Target, the ribosomal protein S18 acetylase RimI from Paenibacillus: MTLNIRPTHPNDVLPLNALMHEYVVGFYNNPWPGDQAIELLIKNLLDQQIGVQFVAEQEGELIGFATLYFTYSTMKANRVAIMNDLFVTEACREGEAEAKLFEHCQQYTREHGCAYMSWITAATNERAQQLFERLGAARGTWVNYSIT

Starting nanobody, numbered sequentially along its chain: QVQLVESGGGLVQAGGSLRLSCAASGRIDSRTYFGWFRQAQGKEREFVATISWSIDYTYYTNSVKGRFTISRDDATNTVYLQMNSLKPEDTAIYYCAANGGSPHRRPDSPSAYDYWGQGTQVTVSS

Predicted structure:
């Protein structure tokens, strides 16, 4: 059984839409933005301009995905990647797919000249924090704010 | 359960056109998508085109892009394949298919589809 991590392709749009529904609705219990809105987002990431998506594929089935968005760091005067999404289906979560998706994102970020990859996770998500620290991530000291 | 019946096949000269129909019955929902596949004698079943039932998405194999158009009619639960500029290598039995319980498989794989029609023959003479 071979796990393959790769960028998205146009023929991934339908299965990735289903996988993102499991992520948004099933895992986070958030309202669904709509199939058309999510399809547009997937399509806008295919050209790798504002970001990129990767899929984990096993035996012809998509079992996970990750999303990087690009922004800029003033202090580094360079592009940075934000790992906005990292998800593996519940059935496959105990395997290697999550770590391999993460490592692929990290390698992509380095190879494409970004200064670093950054992301946030919930303070209560000890499983994710332990995984990231085991993979070599540095825990930040800044406080995240938002306003609507 | 989805039942699929193809029609519209036949014999046509190279350069000609045909329109295939796939009448669908049973439960069709917003997660349903349909595919056309074809199988030439002695060959594996190959992907032709797919269409989503709920979003504006179609996808074609490279050899038919610009010649074939997949479409749907929501009122009659029918999927069409308009085939123009037909070539002898398009000769095959054409199958309509619909997904069921395999939502994470790519639509260009036969394994993504749980429901299949019985097929309609298309023969393109030189």
């Amino acid at each position: 059984m071979t796990l393959n991590i790769r960028p998205t392709h146009p023929n991934d749009v339908l299965p990735l839409n289903a996988l993102m529904h499991e992520y948004v609705v099933g895992f986070y219990n958030n309202p669904w933005p709509g199939d058309q809105a999510i399809e547009l987002l997937i399509k806008n990431l295919l050209d790798q301009q504002i970001g990129v998506q990767f899929v984990a594929e096993q035996e012809g089935e998509l079992i996970g995905f990750a999303t990087l968005y690009f922004t800029y760091s003033t202090m580094k005067a360079n592009r940075v990647a934000i790992m906005n999404d990292l998800f593996v289906t519940e059935a496959c979560r105990e395997g290697e797919a999550e770590a391999k998706l993460f490592e692929h994102c990290q390698q992509y970020t380095r190879e494409h000249g970004c200064a670093y990859m950054s992301w946030i996770t919930a303070a209560t998500n000890e499983r994710a924090q332990q995984l990231f620290e085991r993979l070599g991530a540095a825990r930040g000291t800044w406080v995240n704010y938002s306003i609507t | 359960q989805v039942q699929l019946v193809e029609s519209g096949g036949g014999l046509v000269q190279a350069g000609g056109s045909l329109r295939l129909s796939c009448a669908a019955s049973g439960r069709i929902d917003s997660r349903t998508y349909f595919g056309w596949f074809r199988q030439a004698q002695g060959k594996e079943r190959e992907f032709v085109a797919t269409i989503s039932w709920s979003i504006d998405y179609t996808y074609y194999t490279n050899s038919v892009k610009g010649r074939f158009t997949i479409s749907r009619d929501d009122a009659t639960n029918t999927v069409y394949l308009q085939m123009n500029s037909l070539k002898p290598e398009d000769t095959a039995i054409y199958y309509c298919a619909a997904n069921g319980g395999s939502p994470h498989r790519r639509p260009d794989s036969p394994s993504a589809y749980d429901y299949w029609g019985q097929g309609t023959q298309v023969t393109v003479s030189s």

The site spanned a helical surface of the target, roughly P10 to E22 and D35 to K43, and an acidic strand region around E57 to L62. The nanobody's CDR1 and CDR2 lay against the helices, while CDR3 also reached the strands. All structures and outcomes here came from computation, and none was measured.

## Step 1: Y57I

The Y57I variant was predicted to bind the target worse. In CDR2, the tyrosine had rested on target V13 and L14 and hydrogen-bonded to the backbone of P10. Isoleucine, shorter and without a hydroxyl, touched only target E39, so the site probably needed more reach. Y57 stayed.

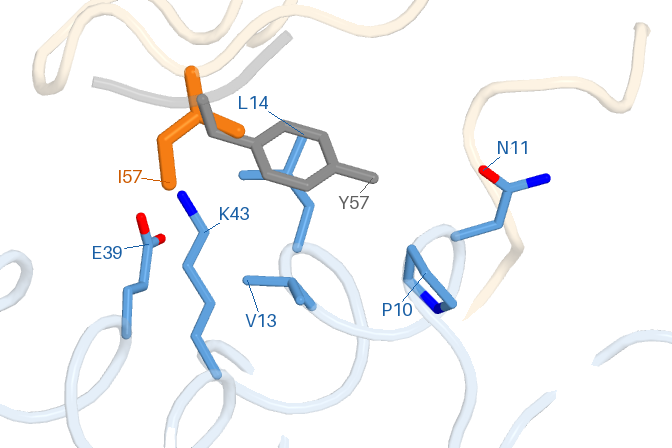
Y57I near target P10, V13, L14 and E39, with the old side chain gray, the new one orange and the target's residues blue. The close-ups each come from a single predicted structure, whose polar contacts are dashed; a bond that most other predictions lack is treated as absent in the text.

## Step 2: H104Y

Due to H104Y, the modelled interaction was reinforced, and the mutation was carried forward. Like histidine, this CDR3 tyrosine lay on target A18 and L19, hydrogen-bonded to E22 and paired its backbone with L62. Its packing shifted from E61 to L62, suggesting that the larger ring suited this nonpolar patch. Nearby, binder S102 gained a hydrogen bond to target E61.

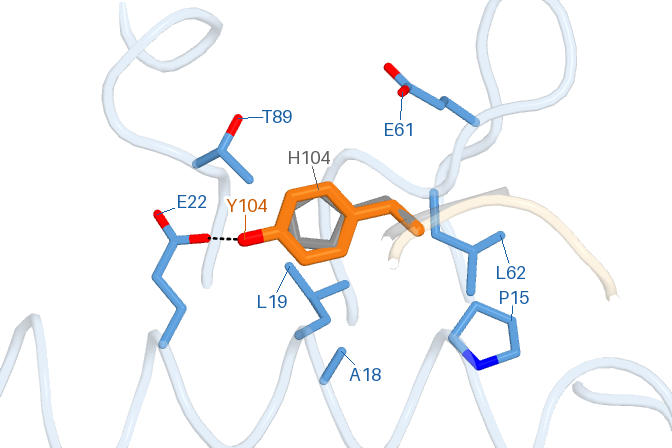
H104Y beside target A18, L19, E22 and L62.

## Step 3: Y57M/Y59H/R106Q

Our model estimated that Y57M/Y59H/R106Q greatly diminished binding. The two CDR2 tyrosines had covered the target around P10, and R106 in CDR3 had formed a salt bridge with target E57. The variant could not be placed reliably, leaving no new contacts to interpret. The step 2 design remained the best so far.

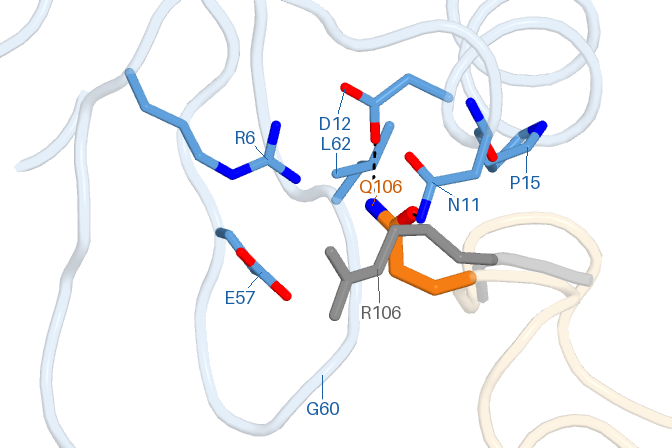
R106Q near target R6, N11 and E57.

## Step 4: Y59Q/R106N/D108T

In the predictions, Y59Q/R106N/D108T appeared to compromise binding severely. All three original residues had contacted target N11, with D108 in CDR3 supplying a hydrogen bond. Their replacements only grazed it, and the salt bridge to target E57 vanished. Loosening this whole cluster probably caused the drop, and the set was discarded.

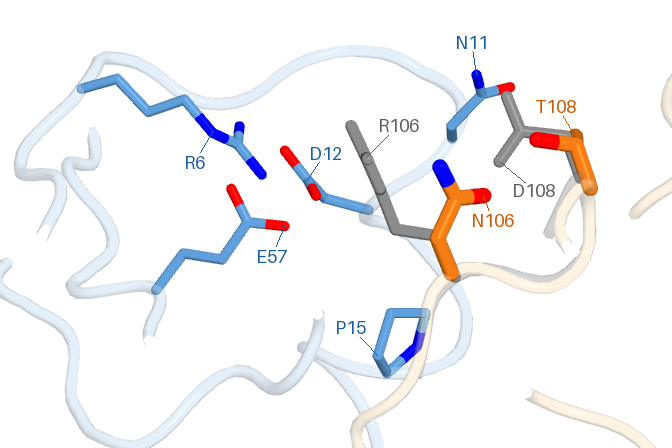
R106N and D108T near target N11 and E57.

## Step 5: S30K/Y104K/R105Y

Computational scoring placed S30K/Y104K/R105Y far below the best design so far. K104 kept the backbone bond to target L62 but lost the ring's contacts with A18, L19 and E22. Y105 lay against target G60 and E61 without arginine's salt bridge, and K30 in CDR1 only brushed D35. Lysine seemed a poor cover for the nonpolar patch, though its effect was not isolated.

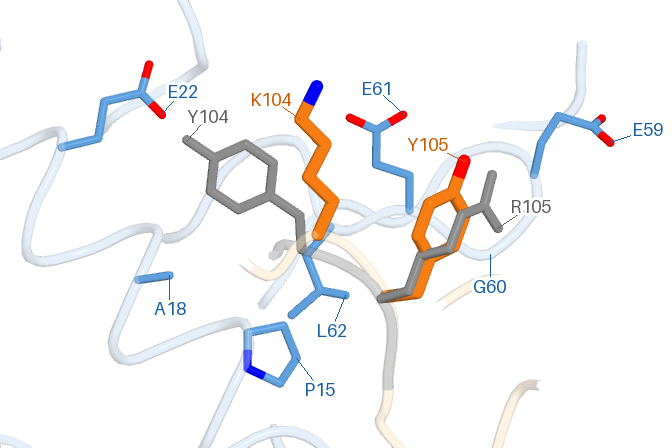
Y104K and R105Y near target A18, E22, E61 and L62.

## Step 6: Y104F/R105K/P110E

The model said Y104F/R105K/P110E strengthened the interface, and all three CDR3 mutations were carried forward. F104 gave up the hydrogen bond to target E22 but retained A18, L19 and the backbone pairing with L62. K105 still lay against target E61, without arginine's salt bridge or its bond to the E59 backbone. Position 110 made no lasting contact before or after.

Elsewhere, the backbone of binder D56 gained a hydrogen bond to target K43, while binder R31 and P107 regained contact with target H21 and P15. Better overall seating may have outweighed the lost polar bonds, but no single mutation could take the credit.

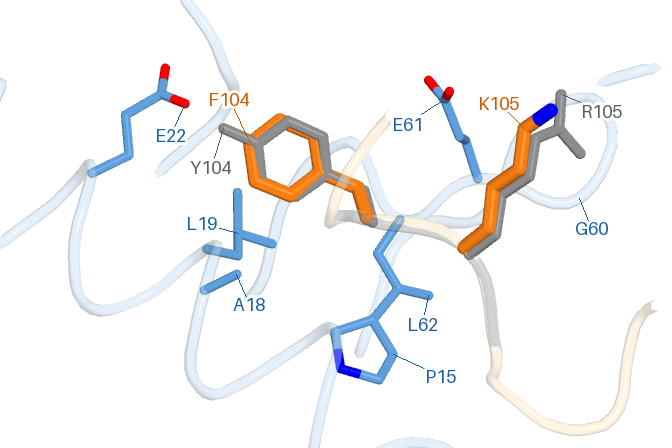
Y104F and R105K near target A18, L19, E22 and E61.

## Step 7: Y33A/S52G/P103R

The Y33A/S52G/P103R variant was expected to bind far worse. Y33 in CDR1 and S52 in CDR2 had both pressed on target L14, which their smaller replacements hardly reached. In CDR3, arginine loosened proline's contact with target A18. Poorer coverage of these nonpolar residues was a plausible cause, and the step 6 design stood.

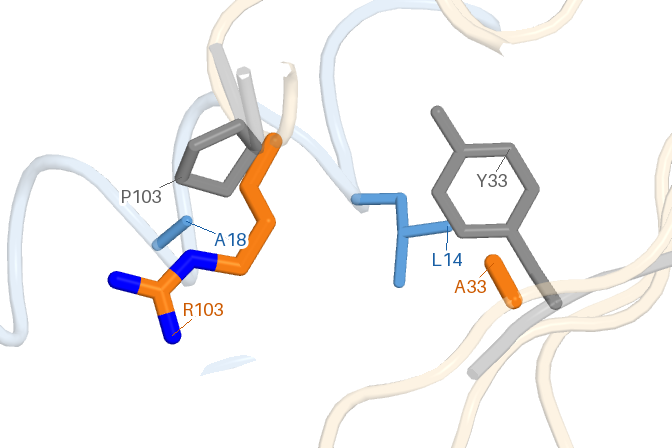
P103R and Y33A beside target A18 and L14.

## Step 8: P103R/F104Y/S109L

With P103R/F104Y/S109L, the predicted interaction was undermined. Y104 restored the hydrogen bond to target E22, and L109 made a new CDR3 contact with target G60. However, R103 only skimmed target A18, and binder S102 lost its bond to target E61. The additions apparently did not offset the losses.

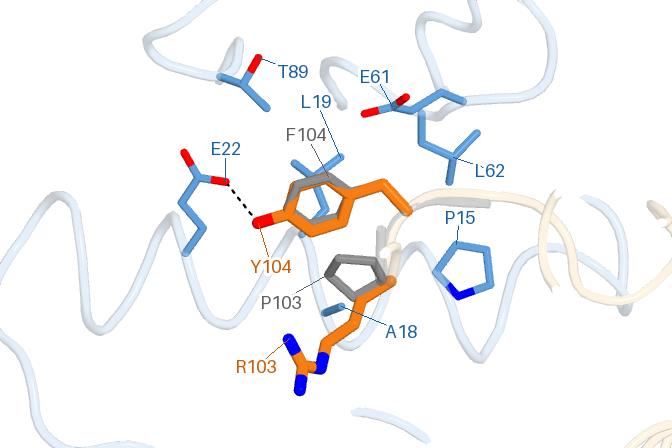
F104Y and P103R near target A18, L19, E22 and E61.

## Step 9: Y33M/S102G/R106K

Our model estimated that Y33M/S102G/R106K sharply reduced binding. M33 still contacted target L14, and K106 preserved the salt bridge to target E57. Glycine, however, removed the serine's bond to target E61, and binder P107 slipped off target L14 and P15. A more flexible CDR3 may have held its shape less well.

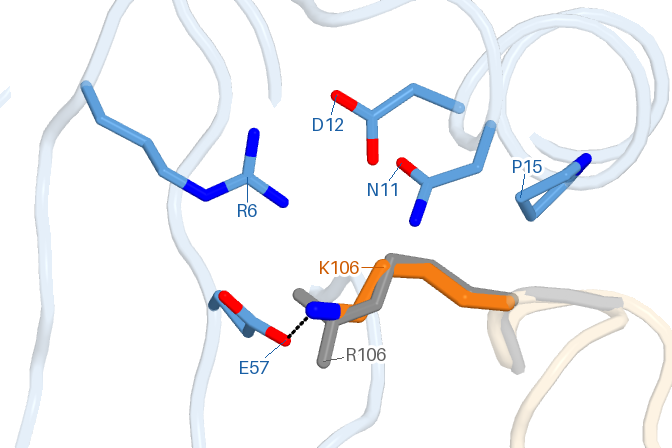
R106K near target R6, N11 and E57.

## Step 10: I55G

By the model's account, I55G appeared to compromise binding. This CDR2 isoleucine had lain across target D35, Q36 and E39, whereas glycine made no stable contact. The neighbouring backbone bond from binder D56 to target K43 also disappeared. Even polar residues have carbon surfaces to pack against, which probably made isoleucine useful here.

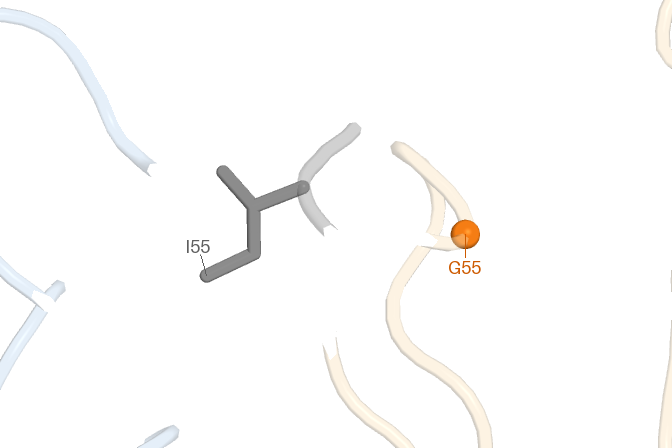
I55G, with the old binder laid onto the new pose and no target residue close enough to draw.

## Step 11: D56Y/Y57F/P103M

Scoring of the modelled complex put D56Y/Y57F/P103M far below the best design so far. Y56 lost the backbone bond to target K43, and M103 made only glancing contact with target P15 and A18. F57 kept target V13 and L14 and reached K43, but could not hydrogen-bond to P10. As in step 1, losing that bond accompanied a decline, although here other losses came with it.

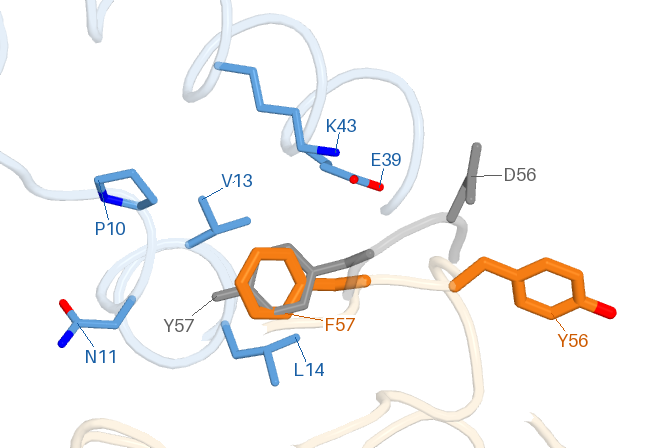
Y57F and D56Y near target P10, V13, L14 and K43.

## Step 12: R106M

The model said R106M weakened the interface. Arginine had bridged to target E57 while sitting close to the like-charged target R6. Methionine removed that potential repulsion, contacted target N11, D12, G60 and L62, and formed a backbone bond with G60. The salt bridge was apparently worth more than these gains, so R106 stayed.

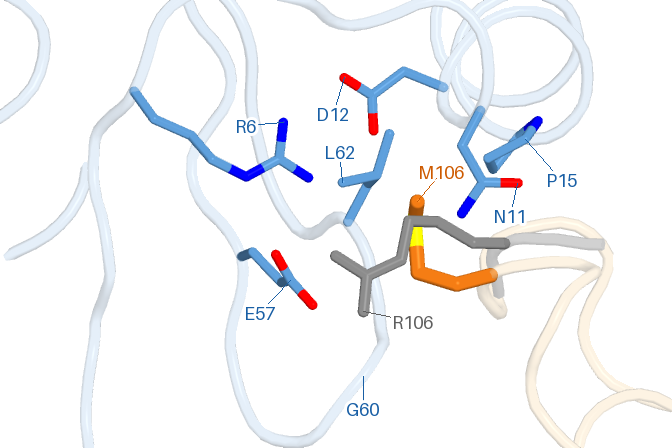
R106M among target R6, N11, D12, E57, G60 and L62.

## Step 13: S30N/S52D/Y59F

The S30N/S52D/Y59F variant was predicted to bind far worse. Position 30 still only brushed target D35, and D52 still touched target L14. F59 kept target P10 and N11 but lost H9. These modest contact changes did not explain so large a fall, though placing a charged aspartate against leucine may have been costly.

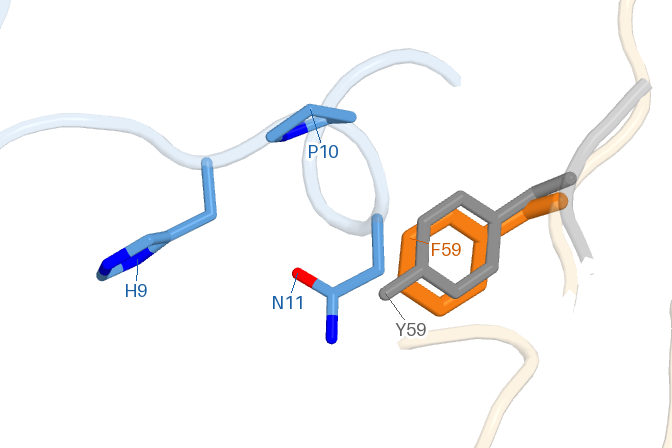
Y59F beside target H9, P10 and N11.

## Step 14: S30M/S54I/R106Y

Due to S30M/S54I/R106Y, the computed interaction was badly undermined. M30 made no lasting contact, while I54 in CDR2 settled on target D35. Y106 packed broadly and hydrogen-bonded to target R6 and D12, but gave up the E57 salt bridge. Binder Y57 also lost its bond to target P10, suggesting that the bulkier residues gained local contacts at the expense of the wider fit.

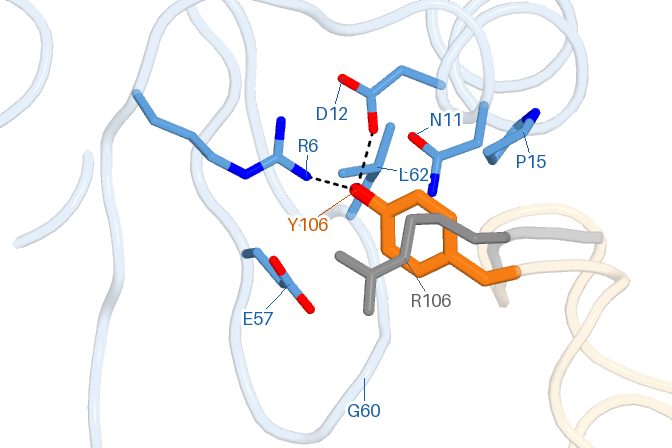
R106Y among target R6, N11, D12 and E57.

## Step 15: S54T/Y59W/F104I

Our model estimated that S54T/Y59W/F104I greatly diminished binding. S54 had been marginal, but Y59 had covered target H9 to N11, and F104 had covered target A18 and L19. No trustworthy pose emerged, so neither the larger ring at 59 nor the branched chain at 104 could be singled out.

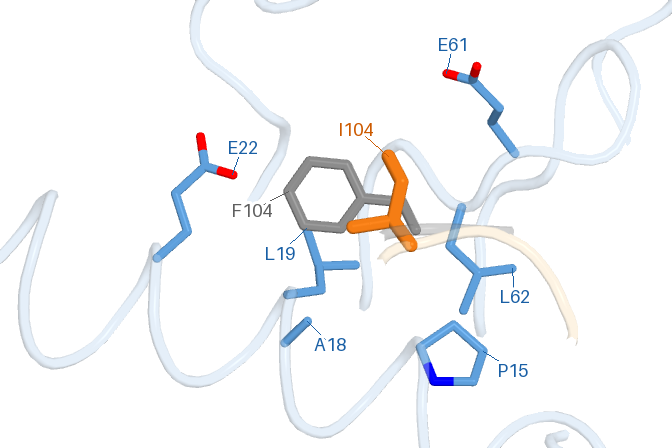
F104I near target A18, L19 and L62.

## Step 16: P103R

In the predictions, P103R alone appeared to compromise binding. Proline had sat against target A18, whereas arginine only grazed L14, P15 and A18. As in step 8, binder S102 lost its bond to target E61. Proline's compact, rigid ring probably both fitted the surface and positioned its neighbour.

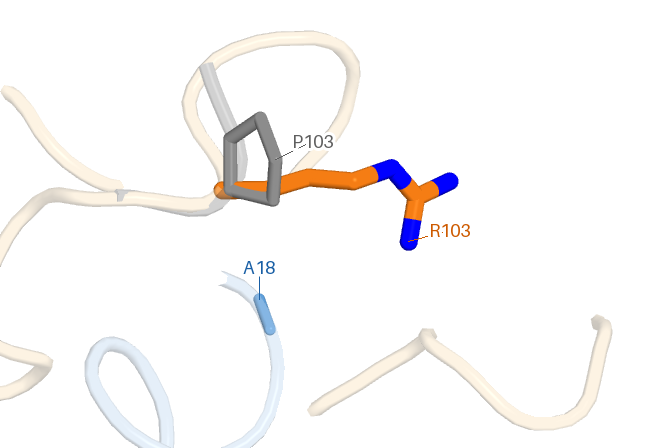
P103R beside target A18.

## Step 17: Y33A/I55G/S102N

Computational scoring placed Y33A/I55G/S102N far below the best design so far. A33 scarcely reached target L14 and G55 left the D35 to E39 surface, although N102 kept a bond to target E61. Binder W53 and S54 made new hydrogen bonds to target D35 and E39, but these apparently could not replace the lost packing.

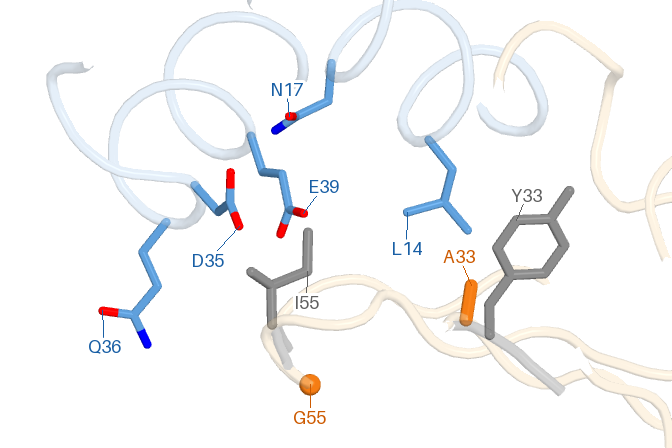
I55G and Y33A near target L14, D35, Q36 and E39.

## Step 18: S102N

The model said S102N weakened the interface. Both serine and asparagine hydrogen-bonded to target E61, so the contacts did not explain the difference. The longer side chain may have fitted the loop less comfortably, and S102 stayed.

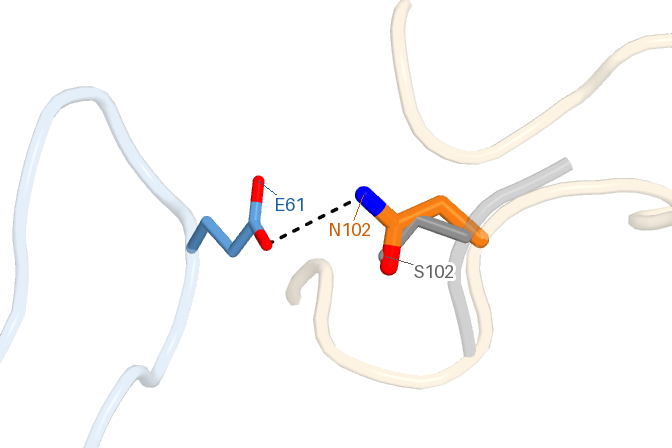
S102N beside target E61.

## What the target wanted

The best design overall came from step 6 and differed from the start by H104F/R105K/P110E. Its predicted interface was moderately confident.

Final sequence: QVQLVESGGGLVQAGGSLRLSCAASGRIDSRTYFGWFRQAQGKEREFVATISWSIDYTYYTNSVKGRFTISRDDATNTVYLQMNSLKPEDTAIYYCAANGGSPFKRPDSESAYDYWGQGTQVTVSS

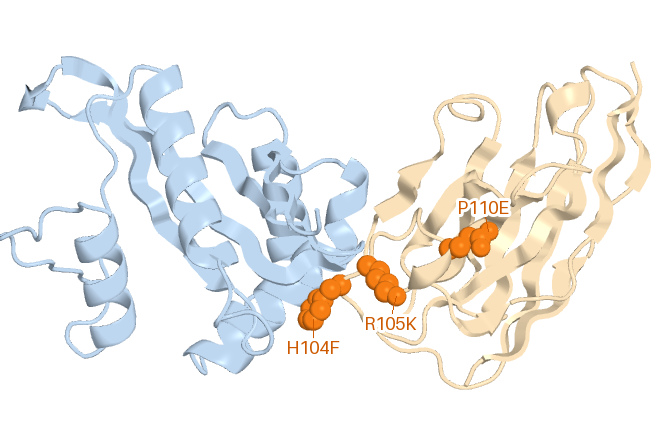
The whole final complex, with the target pale blue, the binder pale orange and the side chains that differ from the start as orange spheres.

In CDR3, the predictions favored a six-membered aromatic ring at 104, covering target A18 and L19 while its backbone paired with L62. A side-chain bond to target E22 was dispensable. They also favored proline at 103 against target A18, serine at 102 bonded to target E61, and arginine at 106 bridging to target E57. K105 and E110 were supported only as part of a group.

In CDR2, they favored isoleucine at 55 across target D35 to E39, and tyrosine at 57 to cover target V13 and L14 and bond to P10. Binder Y33 and S52 on target L14, and Y59 and D108 at target N11, looked worth keeping, though they were changed only in combinations. Binder R31, salt-bridged to target D35, and P107, on target L14 and P15, were never mutated.

The predictions argued against stripping side chains from the helical surface, putting long residues at 103, or trading the salt bridge at 106 for extra packing.